A binder for this site on a DUF2690 domain-containing protein from Streptomycetaceae faces mixed chemistry: strands that set aromatic rings beside charged side chains, bordered by polar, glycine-containing loops. It has to cover the greasy surfaces without stranding the polar groups. All structures and outcomes here are computed, and none is measured.

Target sequence: MPSLTRRLGTTGAVMALAASGLLFGTASPASAAAGCYGPECNGRNPADTSCANDARTIDTTWTQVELRYSPSCRAAWARRVGGINGGTDTLWVENSKGTAYSVDVPSNASGNYFTAMVDDKDLWARACDNLGSDGGYNCTSKY

Starting antibody Fv: VH: EVQLVESGGGLVQPGGSLRLSCAASGFTINDYHMHWVRQAPGKGLEWVAATYARYDDTTYADSVKGRFTISADTSKNTAYLQMNSLRAEDTAVYYCARLPTPINYDDSYWGQGTLVTVSS VL: DIQMTQSPSSLSASVGDRVTITCRASQSVGVFVAWYQQKPGKAPKLLIYSSSRLQSGVPSRFSGSRSGTDFTLTISSLQPEDFATYYCQQYLSGTTFGQGTKVEIK

H: and L: mark the binder's heavy and light chains, each numbered sequentially, and unprefixed residues are the target's. Each variant is built on the best design so far, called the reference.

## Variant 1: a ring and a leucine

In H:p.Tyr55Phe/L:p.Leu92Lys, the original CDR-H2 tyrosine rests on Lys97 and Leu123, and the CDR-L3 leucine on Ala100. This sequence is predicted to bind far more loosely. No reliable pose emerges, and either the missing hydroxyl or the charge beside alanine could be responsible.

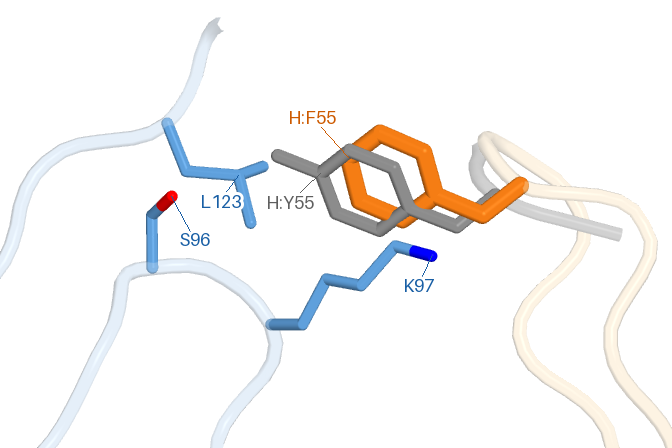
H:p.Tyr55Phe near Ser96, Lys97 and Leu123, with the old side chain gray, the new one orange and target residues blue. These views use one predicted model apiece and draw its polar contacts as dashes; the text follows the consensus of the predictions, so the two can differ.

## Variant 2: two hydroxyls

H:p.Asp57Ser/L:p.Phe32Tyr alters a CDR-H2 salt bridge to Lys97 and a CDR-L1 ring lying against Trp92. Predicted affinity trails the reference badly. The placement is uncertain, but serine cannot supply aspartate's charge, and tyrosine's hydroxyl may be hard to accommodate.

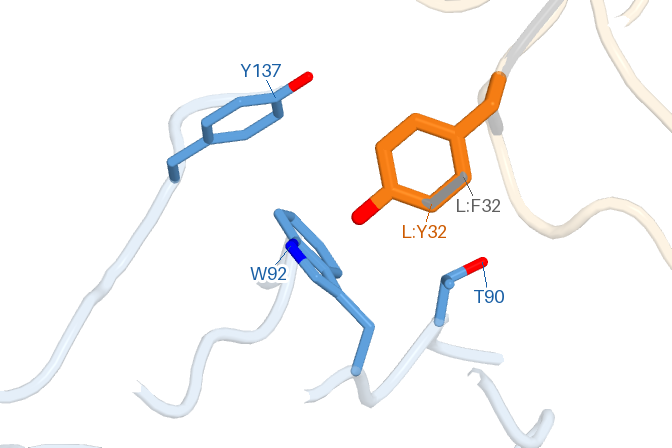
L:p.Phe32Tyr beside Thr90, Trp92 and Tyr137.

## Variant 3: moving an arginine

H:p.Pro102Arg/L:p.Arg53Gln replaces the CDR-H3 proline touching Ala100 and the CDR-L2 arginine that hydrogen-bonds to the backbone of Asp134 and Gly135. Modelled association deteriorates sharply. With no trustworthy pose, lost loop rigidity and lost hydrogen bonds are both candidate causes.

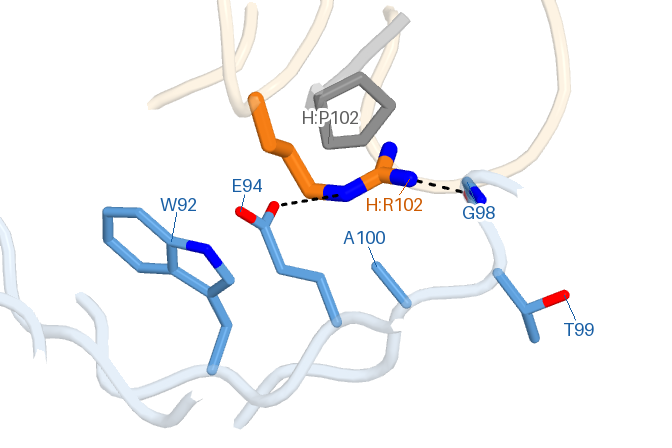
H:p.Pro102Arg with Trp92, Glu94 and Ala100.

## Variant 4: histidine in CDR-H3

H:p.Ile103His changes a side chain nestled against Glu94 and Trp124. The binder is predicted to be about on par with the reference, which stays.

Histidine hydrogen-bonds to Glu94 and Arg126, and the pose shifts. L:Ser28 gains a hydrogen bond to Ser102 and L:Leu92 reaches Trp92 and Tyr101, but H:Tyr52 and H:Tyr55 leave Lys97, the latter also leaving Leu123. The gains and losses plausibly cancel.

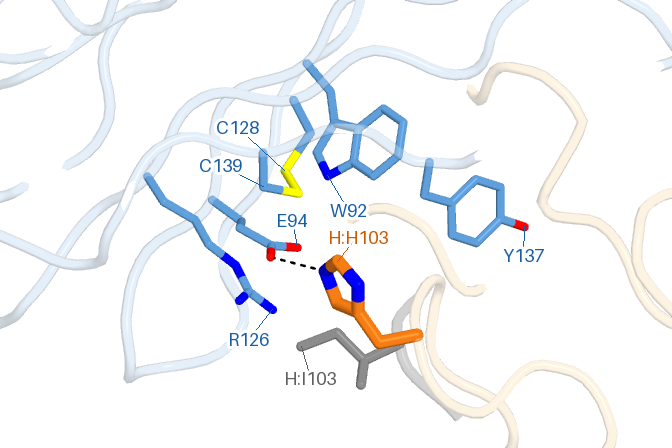
H:p.Ile103His among Trp92, Glu94, Arg126 and Tyr137.

## Variant 5: leucine and aspartate

H:p.Tyr55Leu/H:p.Pro102Asp removes the ring on Lys97 and Leu123 along with the proline on Ala100. The modelled complex seems much more loosely bound. It has no dependable geometry, though an acid near Glu94 might be repelled, and leucine lacks tyrosine's flat face.

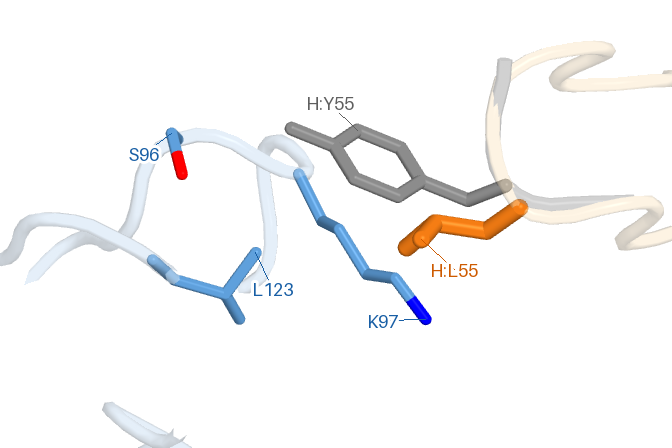
H:p.Tyr55Leu near Ser96, Lys97 and Leu123.

## Variant 6: a pair of leucines

H:p.Pro102Leu/L:p.Phe32Leu swaps out the rings that meet Ala100 and Trp92, respectively. The sequence is expected to bind far more weakly. No clear pose results. Both positions stay hydrophobic, which suggests that shape matters at one or both.

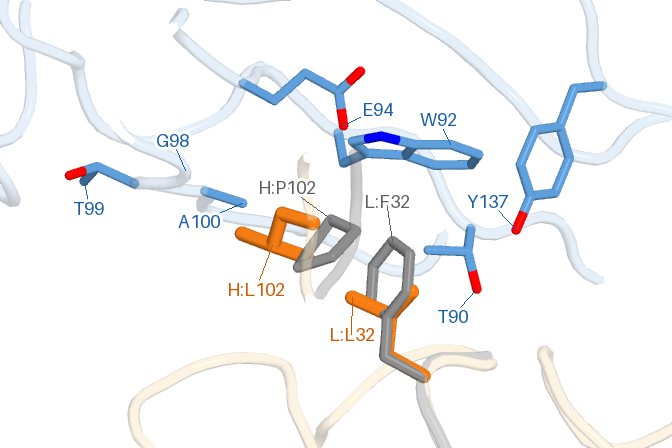
H:p.Pro102Leu/L:p.Phe32Leu around Trp92, Ala100 and Tyr137.

## Variant 7: tryptophan and methionine

In H:p.His33Trp/L:p.Arg53Met, the outgoing CDR-H1 histidine only grazes Lys97 and Gly98, while the arginine bonds to the backbone of Asp134 and Gly135. Computed affinity falls below the reference's. Tryptophan hydrogen-bonds to the Lys97 backbone, and methionine still covers Gly135 but loses arginine's hydrogen bonds, perhaps the greater effect.

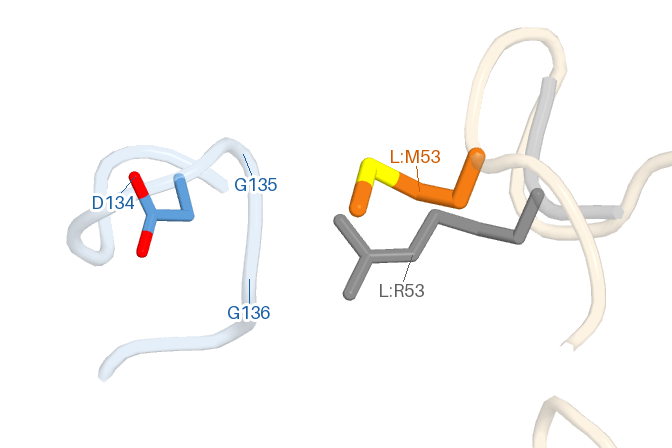
L:p.Arg53Met beside Asp134, Gly135 and Gly136.

## Variant 8: a short amide

L:p.Arg53Asn changes that same backbone-binding arginine alone. Predicted association weakens. The pose is unresolved, but this substitution isolates the arginine's value. Asparagine, glutamine and methionine all lack its charged, far-reaching guanidinium, a likely match for backbone carbonyls.

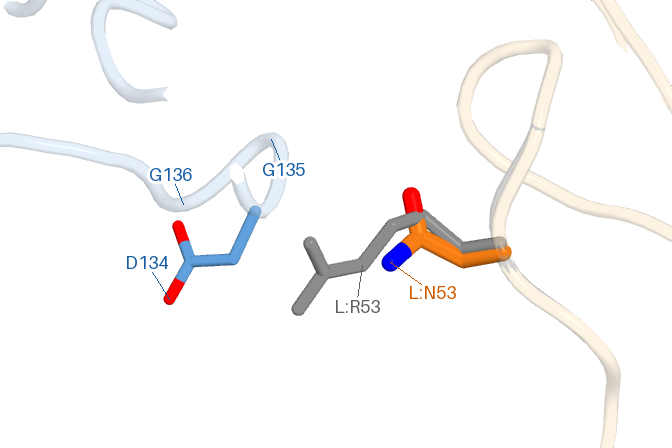
L:p.Arg53Asn beside Asp134, Gly135 and Gly136.

## Variant 9: alanine and arginine

L:p.Ser50Ala/L:p.Leu92Arg replaces a CDR-L2 serine hydrogen-bonded to Tyr137 and the leucine on Ala100. The prediction is a much looser binder, without a credible pose. Alanine cannot keep the hydrogen bond, and arginine, like lysine earlier, may suit Ala100 poorly.

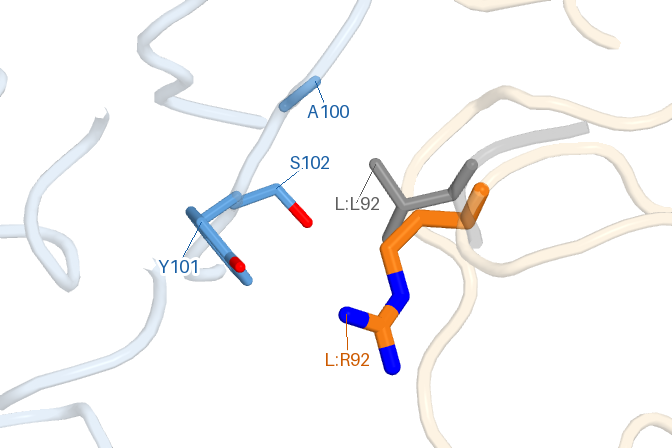
L:p.Leu92Arg near Ala100, Tyr101 and Ser102.

## Variant 10: relocating a ring

L:p.Phe32Met/L:p.Leu92Phe alters the contacts with Trp92 and Ala100. The computed complex seems far less tightly bound, and its arrangement is uncertain. Flexible methionine may cover tryptophan poorly, or phenylalanine may crowd Ala100.

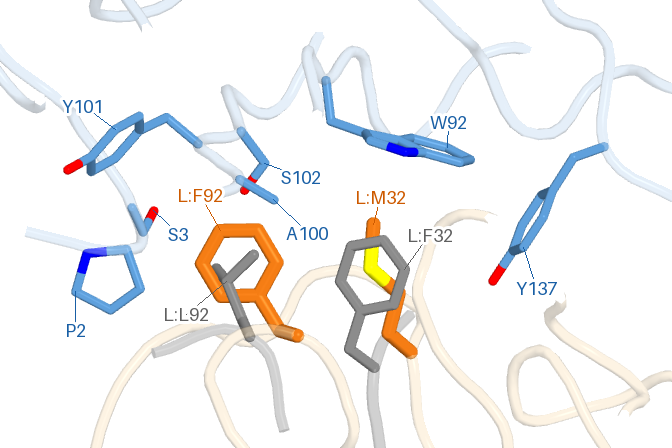
L:p.Phe32Met/L:p.Leu92Phe with Trp92, Ala100 and Tyr101.

## Variant 11: two serines

L:p.Ser28Phe/L:p.Ser50Pro replaces a CDR-L1 serine that brushes Asp104 and the serine bonded to Tyr137. This sequence is predicted to bind much more loosely. No convincing pose is found. Proline could distort CDR-L2, and phenylalanine offers an aspartate little.

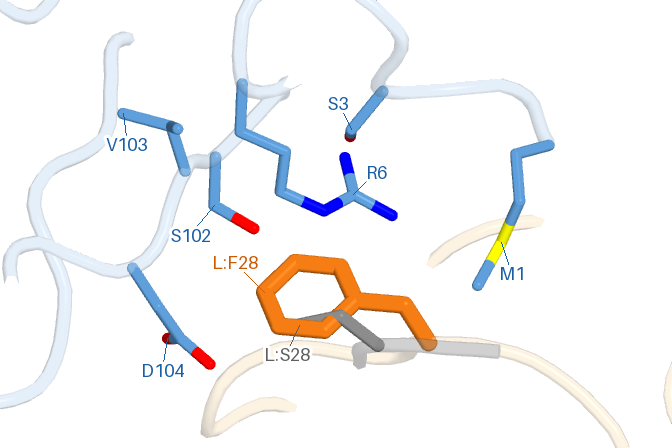
L:p.Ser28Phe near Ser102, Val103 and Asp104.

## Variant 12: shifting a methyl

L:p.Leu92Ile rearranges the side chain resting on Ala100. Its predicted affinity exceeds the reference's, so it becomes the new reference. Isoleucine keeps that contact, and L:Ser28 gains a hydrogen bond to Asp104. Branching nearer the backbone may seat the light chain better, though the contact at Ala100 does not itself explain the gain.

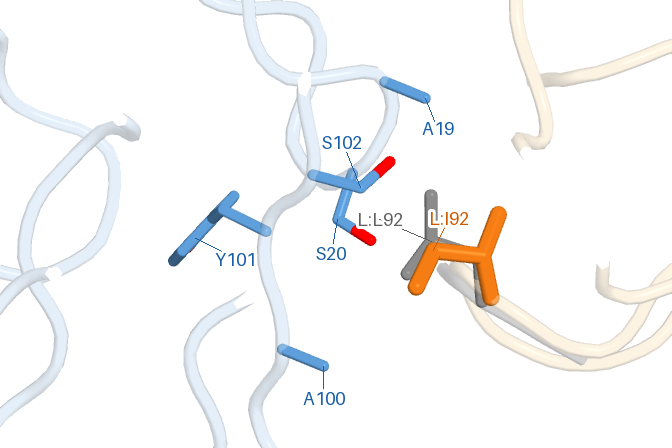
L:p.Leu92Ile near Ala100, Tyr101 and Ser102.

## Variant 13: two valines

L:p.Val29Pro/L:p.Val31Asn changes CDR-L1. L:Val29 has no lasting target contact, whereas L:Val31 touches Thr90 and Asn130 and bonds to Thr90 through its backbone. Modelled association deteriorates.

Asparagine keeps the backbone bond and also bonds to Thr90 by its side chain, while proline skims Ser102. However, the pose shifts, separating H:Ile103 from Trp124 and breaking the hydrogen bond from framework L:Arg66 to Thr90. The local gain apparently cannot pay for these losses.

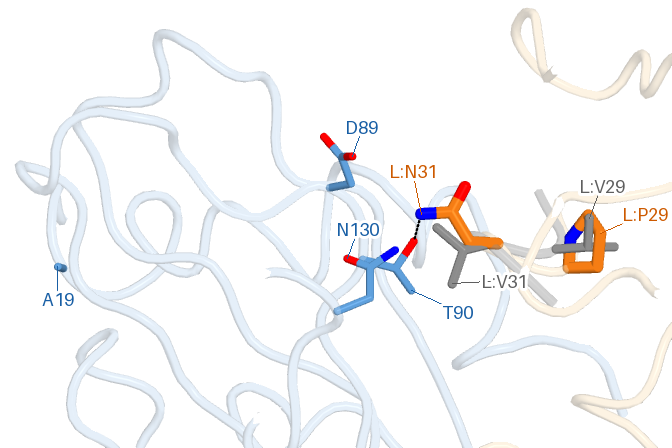
L:p.Val29Pro/L:p.Val31Asn near Asp89, Thr90 and Asn130.

## Variant 14: small trims

H:p.Tyr105Phe/L:p.Ile92Val takes a hydroxyl from the CDR-H3 ring against Tyr137 and a carbon from the side chain on Ala100. The binder is predicted to be far looser than the reference. No pose is reliable enough to explain why. Valine may be too short, but its effect is not isolated.

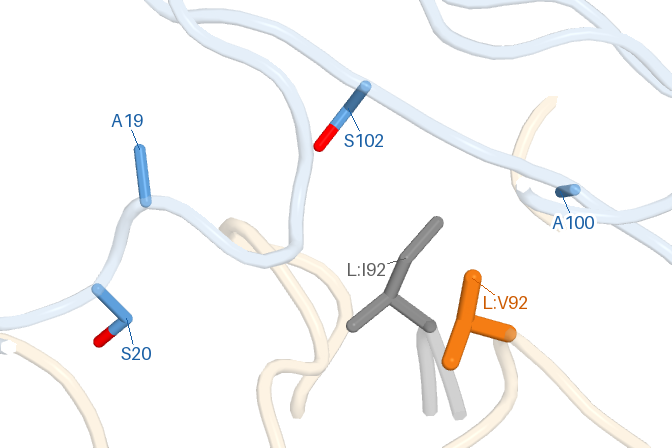
L:p.Ile92Val near Ala100 and Ser102.

## Variant 15: leucines in the heavy chain

In H:p.Tyr52Leu/H:p.Ile103Leu, the old CDR-H2 tyrosine lies on Lys97 and bonds to the Ser96 backbone, and the isoleucine touches Glu94 and Trp124. The modelled complex seems more tightly bound, and both substitutions carry forward.

H:Leu52 keeps the Lys97 contact without the hydrogen bond. H:Leu103 stays on Trp124 and bonds to Glu94 through its backbone. The pair may let CDR-H3 settle more snugly.

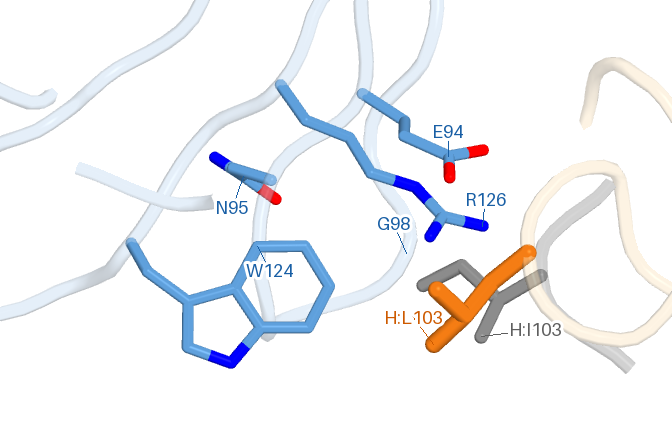
H:p.Ile103Leu with Glu94, Trp124 and Arg126.

## Variant 16: threonine and serine

H:p.Leu103Thr/H:p.Tyr105Ser replaces that leucine on Trp124 and Glu94, and the ring against Tyr137. The sequence is predicted to bind more tightly and becomes the reference.

Threonine hydrogen-bonds to Glu94 and Arg126 and also fits against Trp92 and Tyr137. Serine bonds to Tyr137, although L:Val31 loses its backbone bond to Thr90. Histidine reached the same charged pair without a net gain, so compact size, here or at H:105, may matter alongside polarity.

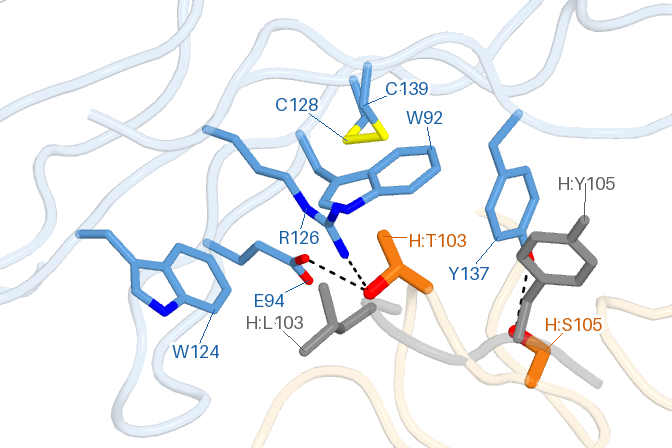
H:p.Leu103Thr/H:p.Tyr105Ser among Trp92, Glu94, Arg126 and Tyr137.

## Variant 17: two phenylalanines

L:p.Val31Phe/L:p.Ser50Phe replaces the valine touching Thr90 and the serine bonded to Tyr137. Computed affinity surpasses the reference's, and both are kept.

The pose shifts: L:Phe31 covers Asp89 and Thr90, L:Phe50 spreads across Thr90, Trp92 and Asn130, and L:Phe32 reaches Ser102. Broader packing probably outweighs the lost hydrogen bond, compensation that alanine or proline at L:50 would be too small to offer.

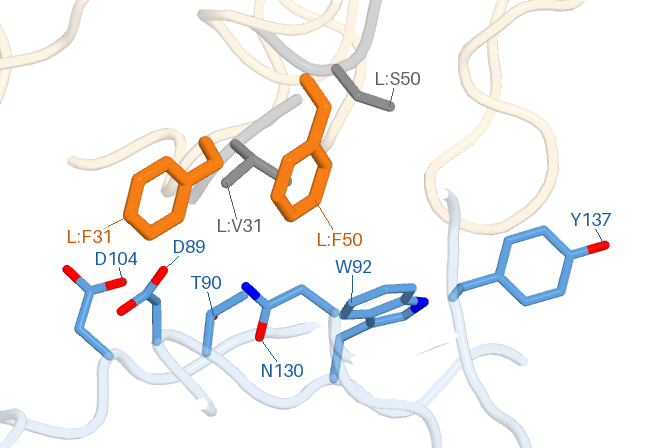
L:p.Val31Phe/L:p.Ser50Phe around Asp89, Thr90, Trp92 and Asn130.

## What this target wants

The best design combines H:p.Tyr52Leu/H:p.Ile103Thr/H:p.Tyr105Ser with L:p.Val31Phe/L:p.Ser50Phe/L:p.Leu92Ile. It is predicted to bind far better than the start, with a confidently modelled interface.

Final sequence: VH: EVQLVESGGGLVQPGGSLRLSCAASGFTINDYHMHWVRQAPGKGLEWVAATLARYDDTTYADSVKGRFTISADTSKNTAYLQMNSLRAEDTAVYYCARLPTPTNSDDSYWGQGTLVTVSS VL: DIQMTQSPSSLSASVGDRVTITCRASQSVGFFVAWYQQKPGKAPKLLIYFSSRLQSGVPSRFSGSRSGTDFTLTISSLQPEDFATYYCQQYISGTTFGQGTKVEIK

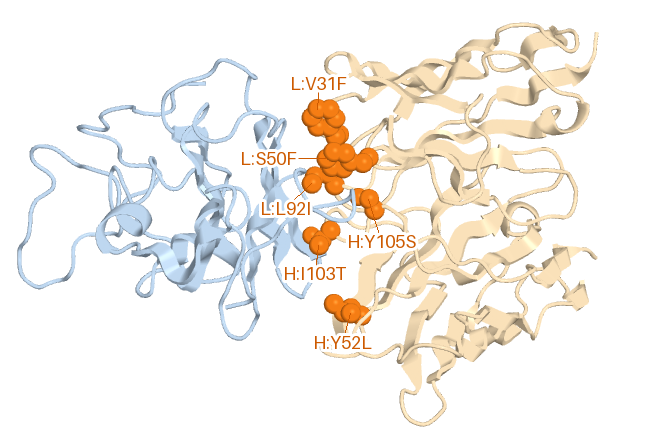
The final complex, with the target pale blue, the binder pale orange and changed side chains as orange spheres.

The predictions favor aromatic cover over Thr90 and Trp92 from L:Phe31, L:Phe32 and L:Phe50, joined at Trp92 by H:Pro102. They favor small hydroxyl side chains at H:103 and H:105, with H:Thr103 finally hydrogen-bonding to Trp92, Glu94 and Tyr137. Ala100 suits isoleucine at L:92, while H:Leu52 and H:Tyr55 lie against Lys97. Arginines hold the polar edges: L:Arg53 bonds to the backbone of Asn130, Gly135 and Gly136, and L:Arg66 pairs with Asp104.

The predictions argue against replacing L:Arg53, and against adding hydrogen bonds at the cost of packing elsewhere. Charge or bulk at L:92 and replacements of L:Phe32, H:Tyr55 or H:Pro102 also look risky, although those were tested only in pairs.